The target is a C39 family peptidase from the bacterial candidate phyla, and the sequence used here may be a single domain of it.

Target sequence: MKVLYEIPLYSQNWNLDEWKKLGFSSRDDAEYWERSCCGILCVNEIASFLNETKYSTSSLIKQGQELGGYSEEYGWKHEGLVRLVEKLGLHAERKTLSTKELQKALEEKKLPIVSIKWAFKNNKLLIEKILFWKRFGGHLAVVVGYDDEGFYVNHTSKVAEQNWKAGLVPYDKFNDCYTGRAILVWK
Starting binder, a minibinder of 64 residues: QSEEDDLRTAEGRMRRYIQLVRDALAISDPAERAAAIARIRRDNERDFADEDDYSGQDYSALFQ

The two are predicted to dock like this:
């Protein structure tokens, strides 16, 4: 059985010369957030879909910071992203979920932001294995559907070729990268 | 960024750790190399402890 939602992809590869139009205070400020906003883009994608509304990414960053959701030492706190989703008039819940529980959530129109390792890369460099060998994901992505083969994922990245909309991630690959931590978002 | 990396930020610390690993991998003595890598791993685990489900930065671009 297949579930697939038409959730927009918002790229993490910006034209930094347009920093002012993007809503930032300088090119350096825009460049910093381009690298640091994957969680905010996940919120924007889902909220834009559920609320049928366009949001400014720079405005969402500011609101998330005002809610205490961002730390320079650690990045975006998942509970801070929950508070941001709630400020946008949606429901959110941070949970630990199996892949079967993710499928059930999708069937119930509860849309998952998932914590992942390796940015779904096939070839992990030795340096990456040394630094991330036991721990948490450094990246968030939106699961937009599933079928018998895997999960469909919106993946954003500063690397242009790694921005893909509704890309199929086979179950073996997803399980290798998925940390089990998710934020469910629903109307 | 001062000194190439801002050690007050997660990104700056990750850039520093990437460089430390590169330097360690260039050590020719196998025992000394292994000891350097083990220390880097312990320090990295301490510095990036997953305390409150912090996440949302894409470090993959730093390895390109």
């Amino acid at each position: 059985m297949k579930v697939l939602y038409e959730i927009p992809l918002y790229s993490q590869n910006w034209n930094l010369d347009e920093w002012k139009k993007l809503g930032f205070s300088s090119r350096d400020d825009a460049e910093y957030w381009e690298r640091s906003c994957c969680g905010i883009l996940c919120v924007n994608e889902i909220a834009s879909f559920l609320n049928e509304t366009k949001y400014s990414t720079s405005s969402l960053i500011k609101q998330g910071q005002e809610l205490g959701g961002y730390s320079e030492e650690y990045g975006w706190k998942h509970e801070g992203l929950v508070r941001l989703v709630e400020k946008l008039g949606l429901h959110a819940e941070r949970k630990t979920l199996s892949t079967k529980e993710l499928q059930k959530a999708l069937e119930e129109k509860k849309l998952p932001i998932v914590s992942i390792k390796w940015a779904f890369k096939n070839n992990k460099l030795l340096i990456e294995k040394i630094l991330f060998w036991k721990r948490f994901g450094g990246h968030l992505a939106v699961v937009v559907g599933y079928d018998d083969e895997g999960f469909y994922v919106n993946h954003t990245s500063k690397v242009a070729e790694q921005n893909w909309k509704a890309g199929l991630v086979p179950y073996d690959k997803f399980n290798d990268c998925y940390t089990g931590r998710a934020i469910l978002v629903w109307k | 960024q001062s000194e190439e990396d801002d050690l007050r930020t997660a990104e700056g610390r990750m850039r520093r750790y990437i460089q430390l690993v590169r330097d360690a991998l260039a050590i020719s003595d196998p025992a000394e190399r292994a000891a350097a890598i083990a220390r880097i791993r312990r320090d990295n685990e301490r510095d990036f402890a997953d305390e409150d489900d912090y996440s949302g930065q894409d470090y993959s671009a730093l390895f390109q």

The structures and the binding outcomes below were all computed rather than measured, so experiments might show something different.

The mutant G56Y + A61E was predicted to bind about as well as the starting design, the running best at this point, so neither change was kept. G56 sat in the loop before the binder's third helix and made only slight contact with the target. Y56 reached target Y70 and G75, and its backbone paired with that of target G138. In helix 3, both A61 and E61 lay against target K158. The acid put a negative charge near a positive one, but no salt bridge was modelled. Elsewhere, binder E11 lost some of its contact with target R35, which may have offset the gains.

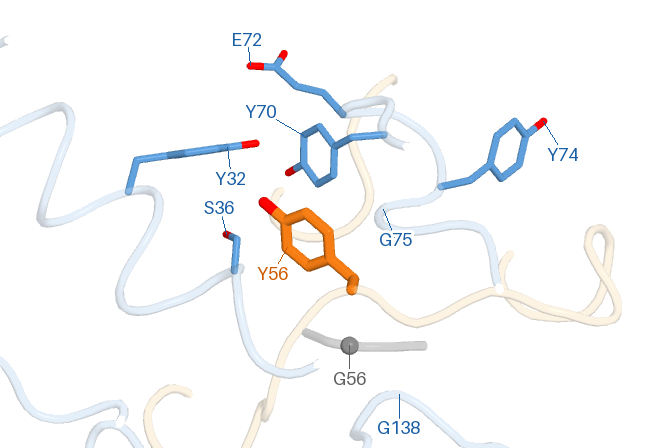
G56Y in close-up, with the old side chain gray, the new one orange and the target's residues, including Y70, G75 and G138, in blue. Dashes in these pictures mark polar contacts in a single prediction; the text counts only contacts that most of the models share.

I40M + Y54E was predicted to weaken binding, and the running best stayed as it was. I40, in helix 2, only grazed target L131. Y54, in the loop after that helix, rested its ring against target Y74 and K77. The model could not place M40 or E54 reliably, so there were no new contacts to compare. A likely factor was the loss of the aromatic ring at position 54, since glutamate has no such surface to offer Y74, but the mutant did not separate the two changes.

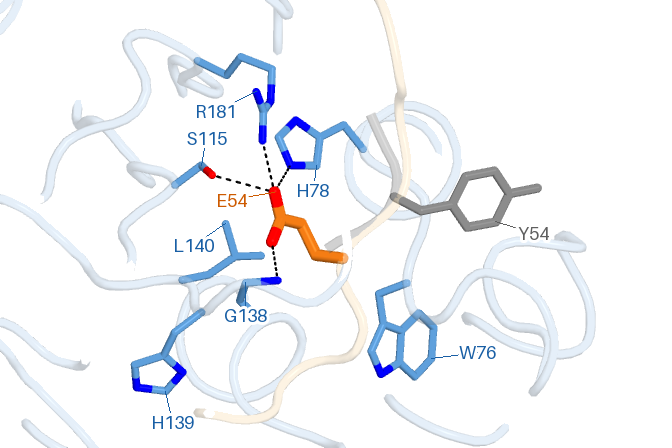
Y54E in close-up, with target residues including W76, H78, H139 and R181.

With N44R + D52E, predicted binding was stronger, and both changes were carried into the running best. Both positions lie in helix 2. N44 had touched only target L131, whereas the R44 side chain hydrogen-bonded to the backbone of L131 and also covered target W133 and F136. D52 had made slight contact with target H78. E52 formed a salt bridge with target R181, and its backbone hydrogen-bonded to target R94 and R181. The longer side chains probably helped by reaching more of the target, although neighboring D53 gave up its own salt bridge with R181.

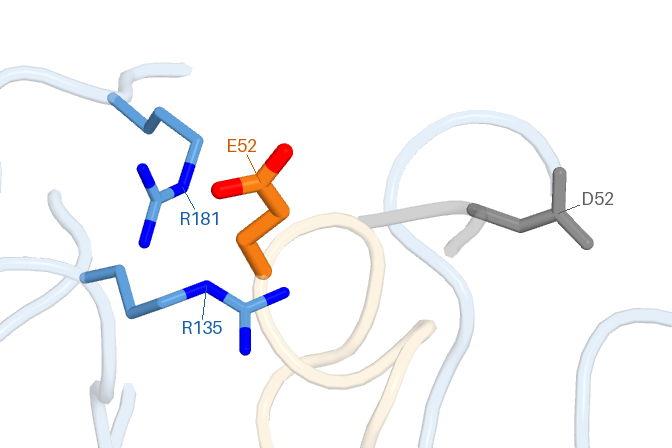
D52E in close-up, with target residues R135 and R181.

L25M + R44F + E51Y + Q57N was predicted to diminish binding, so the running best kept L25, R44, E51 and Q57. In helix 1, M25 made less contact with target L126 and I130 than L25 had. In helix 2, F44 still covered target L131 and F136 and added F132, but it lost the side-chain hydrogen bond to the backbone of L131. Y51 gained target Y74 and G138 while keeping F136. In the loop, N57 exchanged a hydrogen bond with target S36 for bonds to Q12 and the backbone of R35. Phenylalanine cannot replace arginine's hydrogen bond, which may have mattered, but four changes came together and none could be singled out.

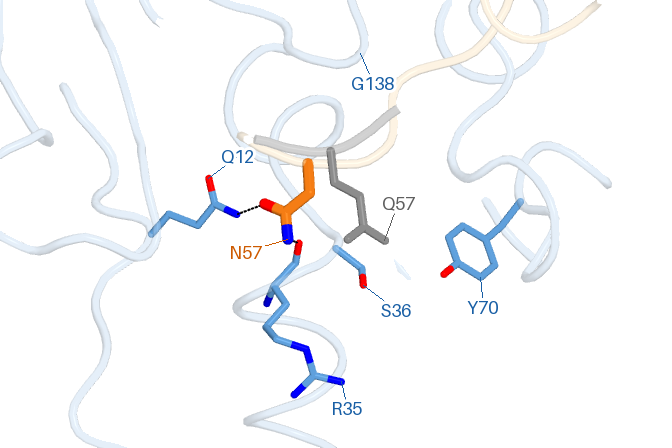
Q57N in close-up, with target residues Q12, R35, S36, Y70 and G138.

R41T + E52A + S55M + D58K was predicted to bind much more weakly, and none of the four was kept. In helix 2, R41 had hydrogen-bonded to the backbone of target I130 and lain against W133, while E52 had held its salt bridge with target R181. In the loop that follows, S55 had paired backbone to backbone with target W76 and H139, and the D58 side chain had hydrogen-bonded to target S157. None of the four replacements could be placed with confidence. The mutant removed two charged side chains and reversed a third, which plausibly cost much of this polar network.

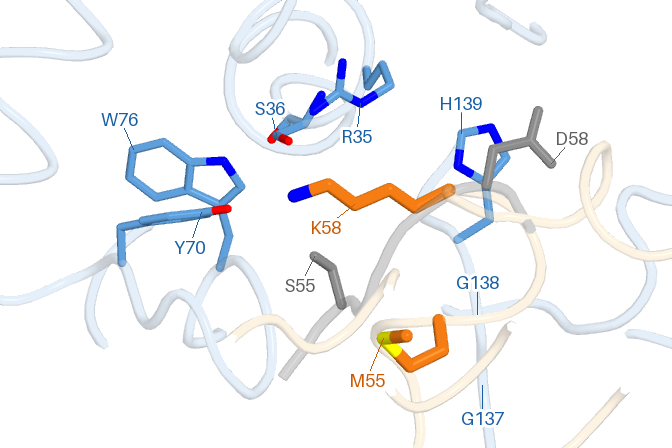
D58K and S55M in close-up, with target residues including S36, W76, G138 and H139.

R41Y + A61F gave weaker predicted binding, so R41 and A61 remained in the running best. Y41 still covered target I130 and W133, but the hydrogen bond from the R41 side chain to the backbone of I130 was gone. In helix 3, F61 rested more fully on target V159 than A61 had. The extra greasy contact evidently did not make up for what was lost, and the missing hydrogen bond at position 41 is one possible reason.

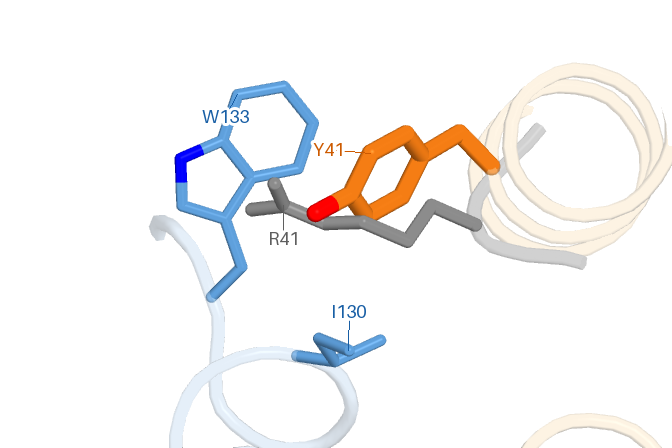
R41Y in close-up, with target residues I130 and W133.

L25I + S55G was predicted to boost binding, and both changes joined the running best. The contacts at these positions do not explain why. In helix 1, I25 touched target I127 and I130 only lightly, where L25 had rested firmly on L126 and I130. In the loop, G55 kept its backbone pairing with target W76 but lost the pairing with H139 and the contact with L140. There were small gains nearby: D50 lay against target Y74, E51 against G137, and the backbone of Y54 hydrogen-bonded to H78. Glycine's small size may have let the loop settle differently.

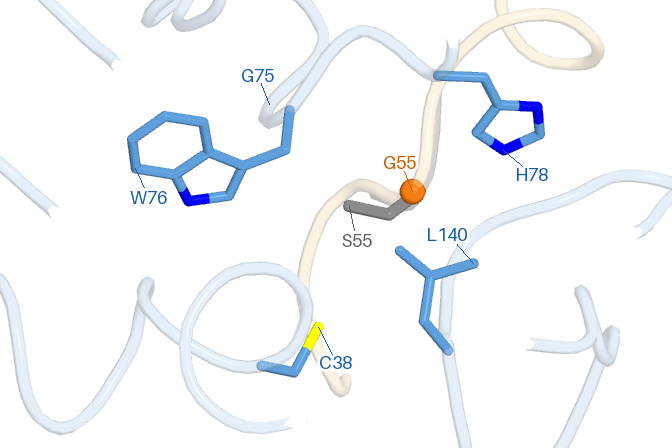
S55G in close-up, with target residues C38, G75, W76, H78 and L140.

M14H + V21F was predicted to weaken binding greatly, and the running best was unchanged. Both residues are in helix 1, on its greasy side. M14 had covered target F132, and V21 had nestled against target I127, I130 and L131. Neither H14 nor F21 could be placed reliably. Histidine is more polar than methionine, and phenylalanine is much bulkier than valine, so either could have disturbed this hydrophobic contact. The mutant did not show which did more harm.

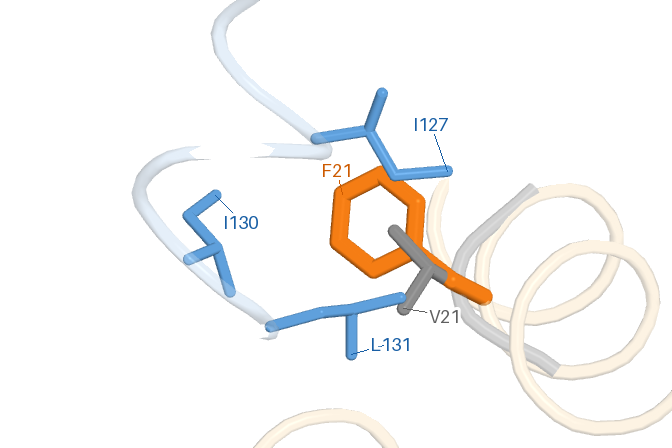
V21F in close-up, with target residues I127, I130 and L131.

I40V + D47E left predicted binding essentially unchanged, and neither change was adopted. Both positions are in helix 2, at the margin of the interface. Before and after, residue 40 brushed target L131 and residue 47 brushed target Y74. The changes were also mild, one greasy side chain for a slightly smaller one and one acid for a slightly longer one, which fits the flat result.

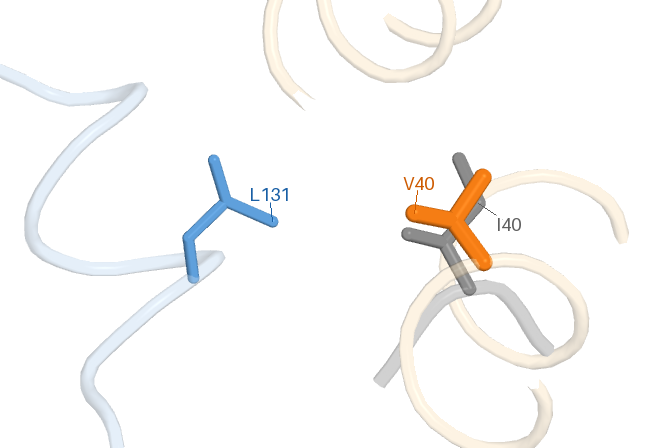
I40V in close-up, with target residue L131.

For R42A + D50P + E51Q + S60Q, predicted binding was stronger, and all four changes entered the running best. In helix 2, residue 42 had no steady contact with the target in either form, and P50 lay against target Y74 just as D50 had. Q51 stayed on target G137 and exchanged F136 for G138. In helix 3, S60 had made one hydrogen bond to target Q162, while Q60 spread over A119, K121 and Q162. The clearest local gain was at position 60, where the longer side chain probably reached more of the target, but the other three changes may have contributed too.

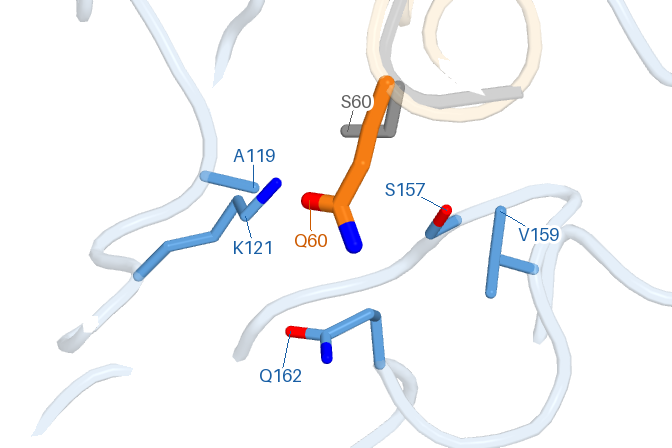
S60Q in close-up, with target residues A119, K121, S157, V159 and Q162.

E11W + R13Q + F48L + D53S was predicted to bind far more weakly, so the running best kept all four original residues. In helix 1, W11 still lay against target R35 and hydrogen-bonded to S36, but the salt bridge from E11 to R35 was lost. Q13 no longer hydrogen-bonded to the backbone of target E73. In helix 2, L48 stayed on target F136, while S53 replaced a salt bridge with target R94 by a hydrogen bond. Losing two acids that faced arginines was probably costly, although the changes were not tested apart.

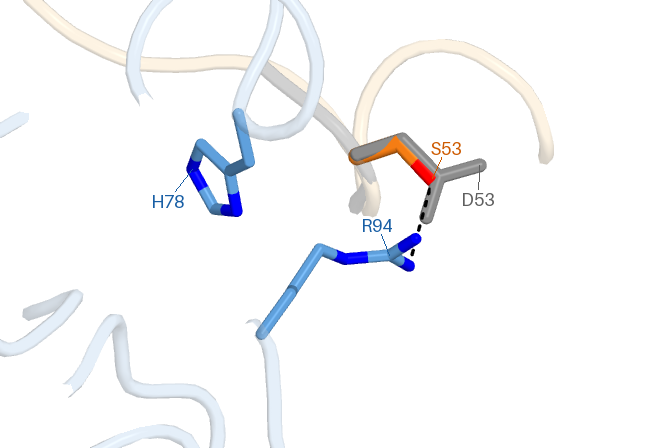
D53S in close-up, with target residues H78 and R94.

R41Y + F63Y was predicted to weaken binding severely, and neither change was kept. At position 41 the tyrosine again covered target I130 and W133 without the hydrogen bond to the backbone of I130. In helix 3, Y63 held every contact F63 had made, with target I127, E128, L131 and F132, and added L125 and a hydrogen bond to E128. On contacts alone, position 63 looked improved, so they do not account for the size of the drop.

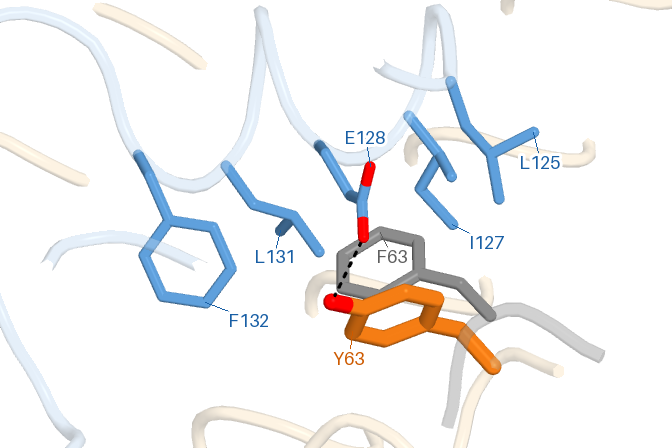
F63Y in close-up, with target residues L125, I127, E128, L131 and F132.

E11D + F63N was also predicted to bind much more weakly, leaving the running best in place. D11 kept the negative charge but, with its shorter side chain, only brushed target R35 and formed no salt bridge. N63 left the greasy patch of I127, L131 and F132 and touched target V159 instead. Small, polar asparagine is a poor substitute for a phenylalanine ring there, which likely contributed alongside the weakened contact at position 11.

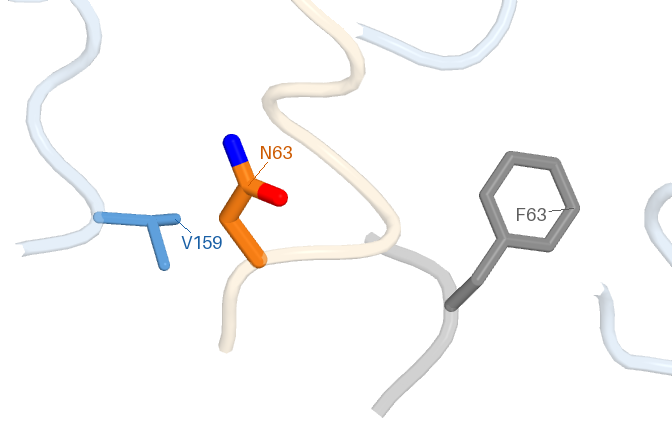
F63N in close-up, with target residue V159.

G55A + Y59R was predicted to diminish binding, and the running best kept G55 and Y59. A55 preserved the backbone pairing with target W76 and even gained contact with W76 and L140. In helix 3, Y59 had laid its ring against target F132, whereas R59 only skimmed target R35 and S36. Exchanging an aromatic contact for a positive charge near another positive charge probably hurt, though A55 may have had a share in the result.

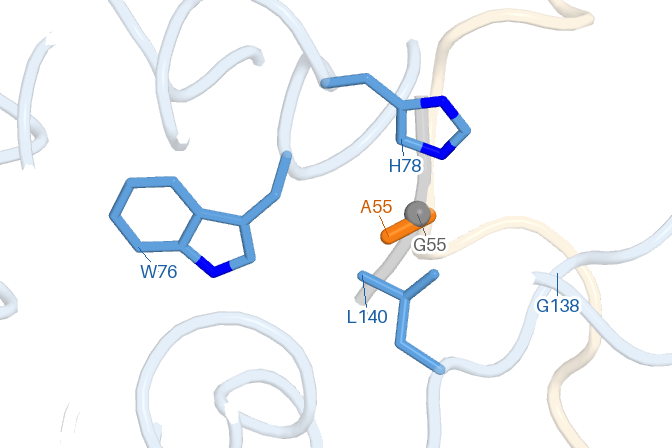
G55A in close-up, with target residues W76, H78, G138 and L140.

E11P + G55T was predicted to bind far more weakly, and the running best did not change. P11 had no steady contact with the target, so the salt bridge to R35 disappeared. T55 kept its backbone pairing with target W76, added one with G138, and lay against W76 and L140. Since position 55 gained contacts, the missing charge pair at position 11 is the more plausible cause, but the two changes were not separated.

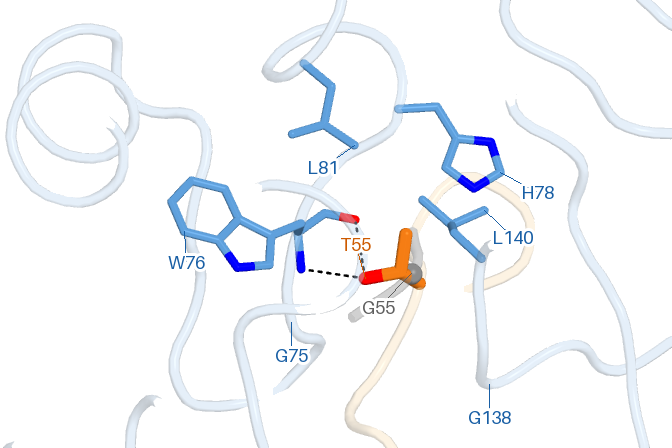
G55T in close-up, with target residues including W76, H78, G138 and L140.

The overall best was therefore the running best that carried L25I, R42A, N44R, D50P, E51Q, D52E, S55G and S60Q, and it was predicted to bind far better than the starting design.

Final binder: QSEEDDLRTAEGRMRRYIQLVRDAIAISDPAERAAAIARIRADRERDFAPQEDYGGQDYQALFQ

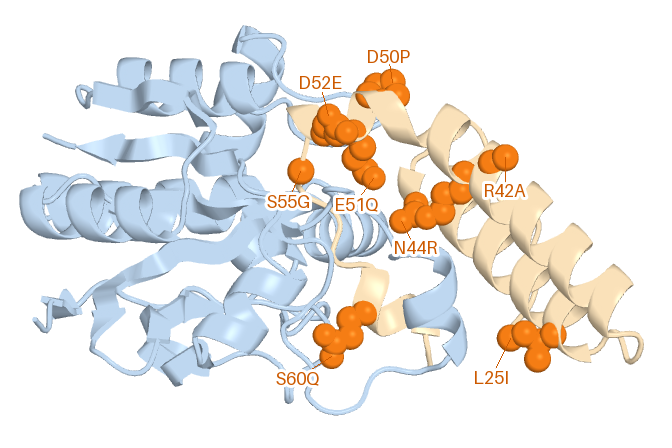
The whole final complex, with the target in pale blue, the binder in pale orange and the side chains that differ from the start as orange spheres.

Taken together, the predictions favored a binder that matched two kinds of surface on this target. The first was the greasy patch around target I127, I130, L131 and F132. It was met by M14, V21 and F63, and Y59 added an aromatic ring against F132. Every mutant that altered one of these positions was predicted to be weaker, even when tyrosine at 63 seemed to add contacts. The second was a set of arginines, R35, R94 and R181, which called for acids: E11, D53 and E52. At position 11, tryptophan, aspartate and proline all appeared in much weaker mutants, so both the charge and the length of glutamate seemed to matter.

Arginine suited positions 41 and 44, where it could cover greasy residues and also hydrogen-bond to the target's backbone. Replacing it with an aromatic residue kept the contact but lost the bond, always in a weaker mutant. In the loop, Y54 offered a ring to target Y74, and D58 an acid near H139 and S157. Glycine was favored at 55, where methionine, alanine and threonine all came with weaker predictions. Glutamine at 60 was a sensible choice for its reach. Positions 40 and 47 tolerated mild changes but offered little to gain.

The things to avoid were polar replacements in the greasy patch, lost or reversed acids near the arginines, and added bulk at position 55. Most of these lessons keep some doubt, because the changes were always made in combination, and a few results had no explanation in the contacts.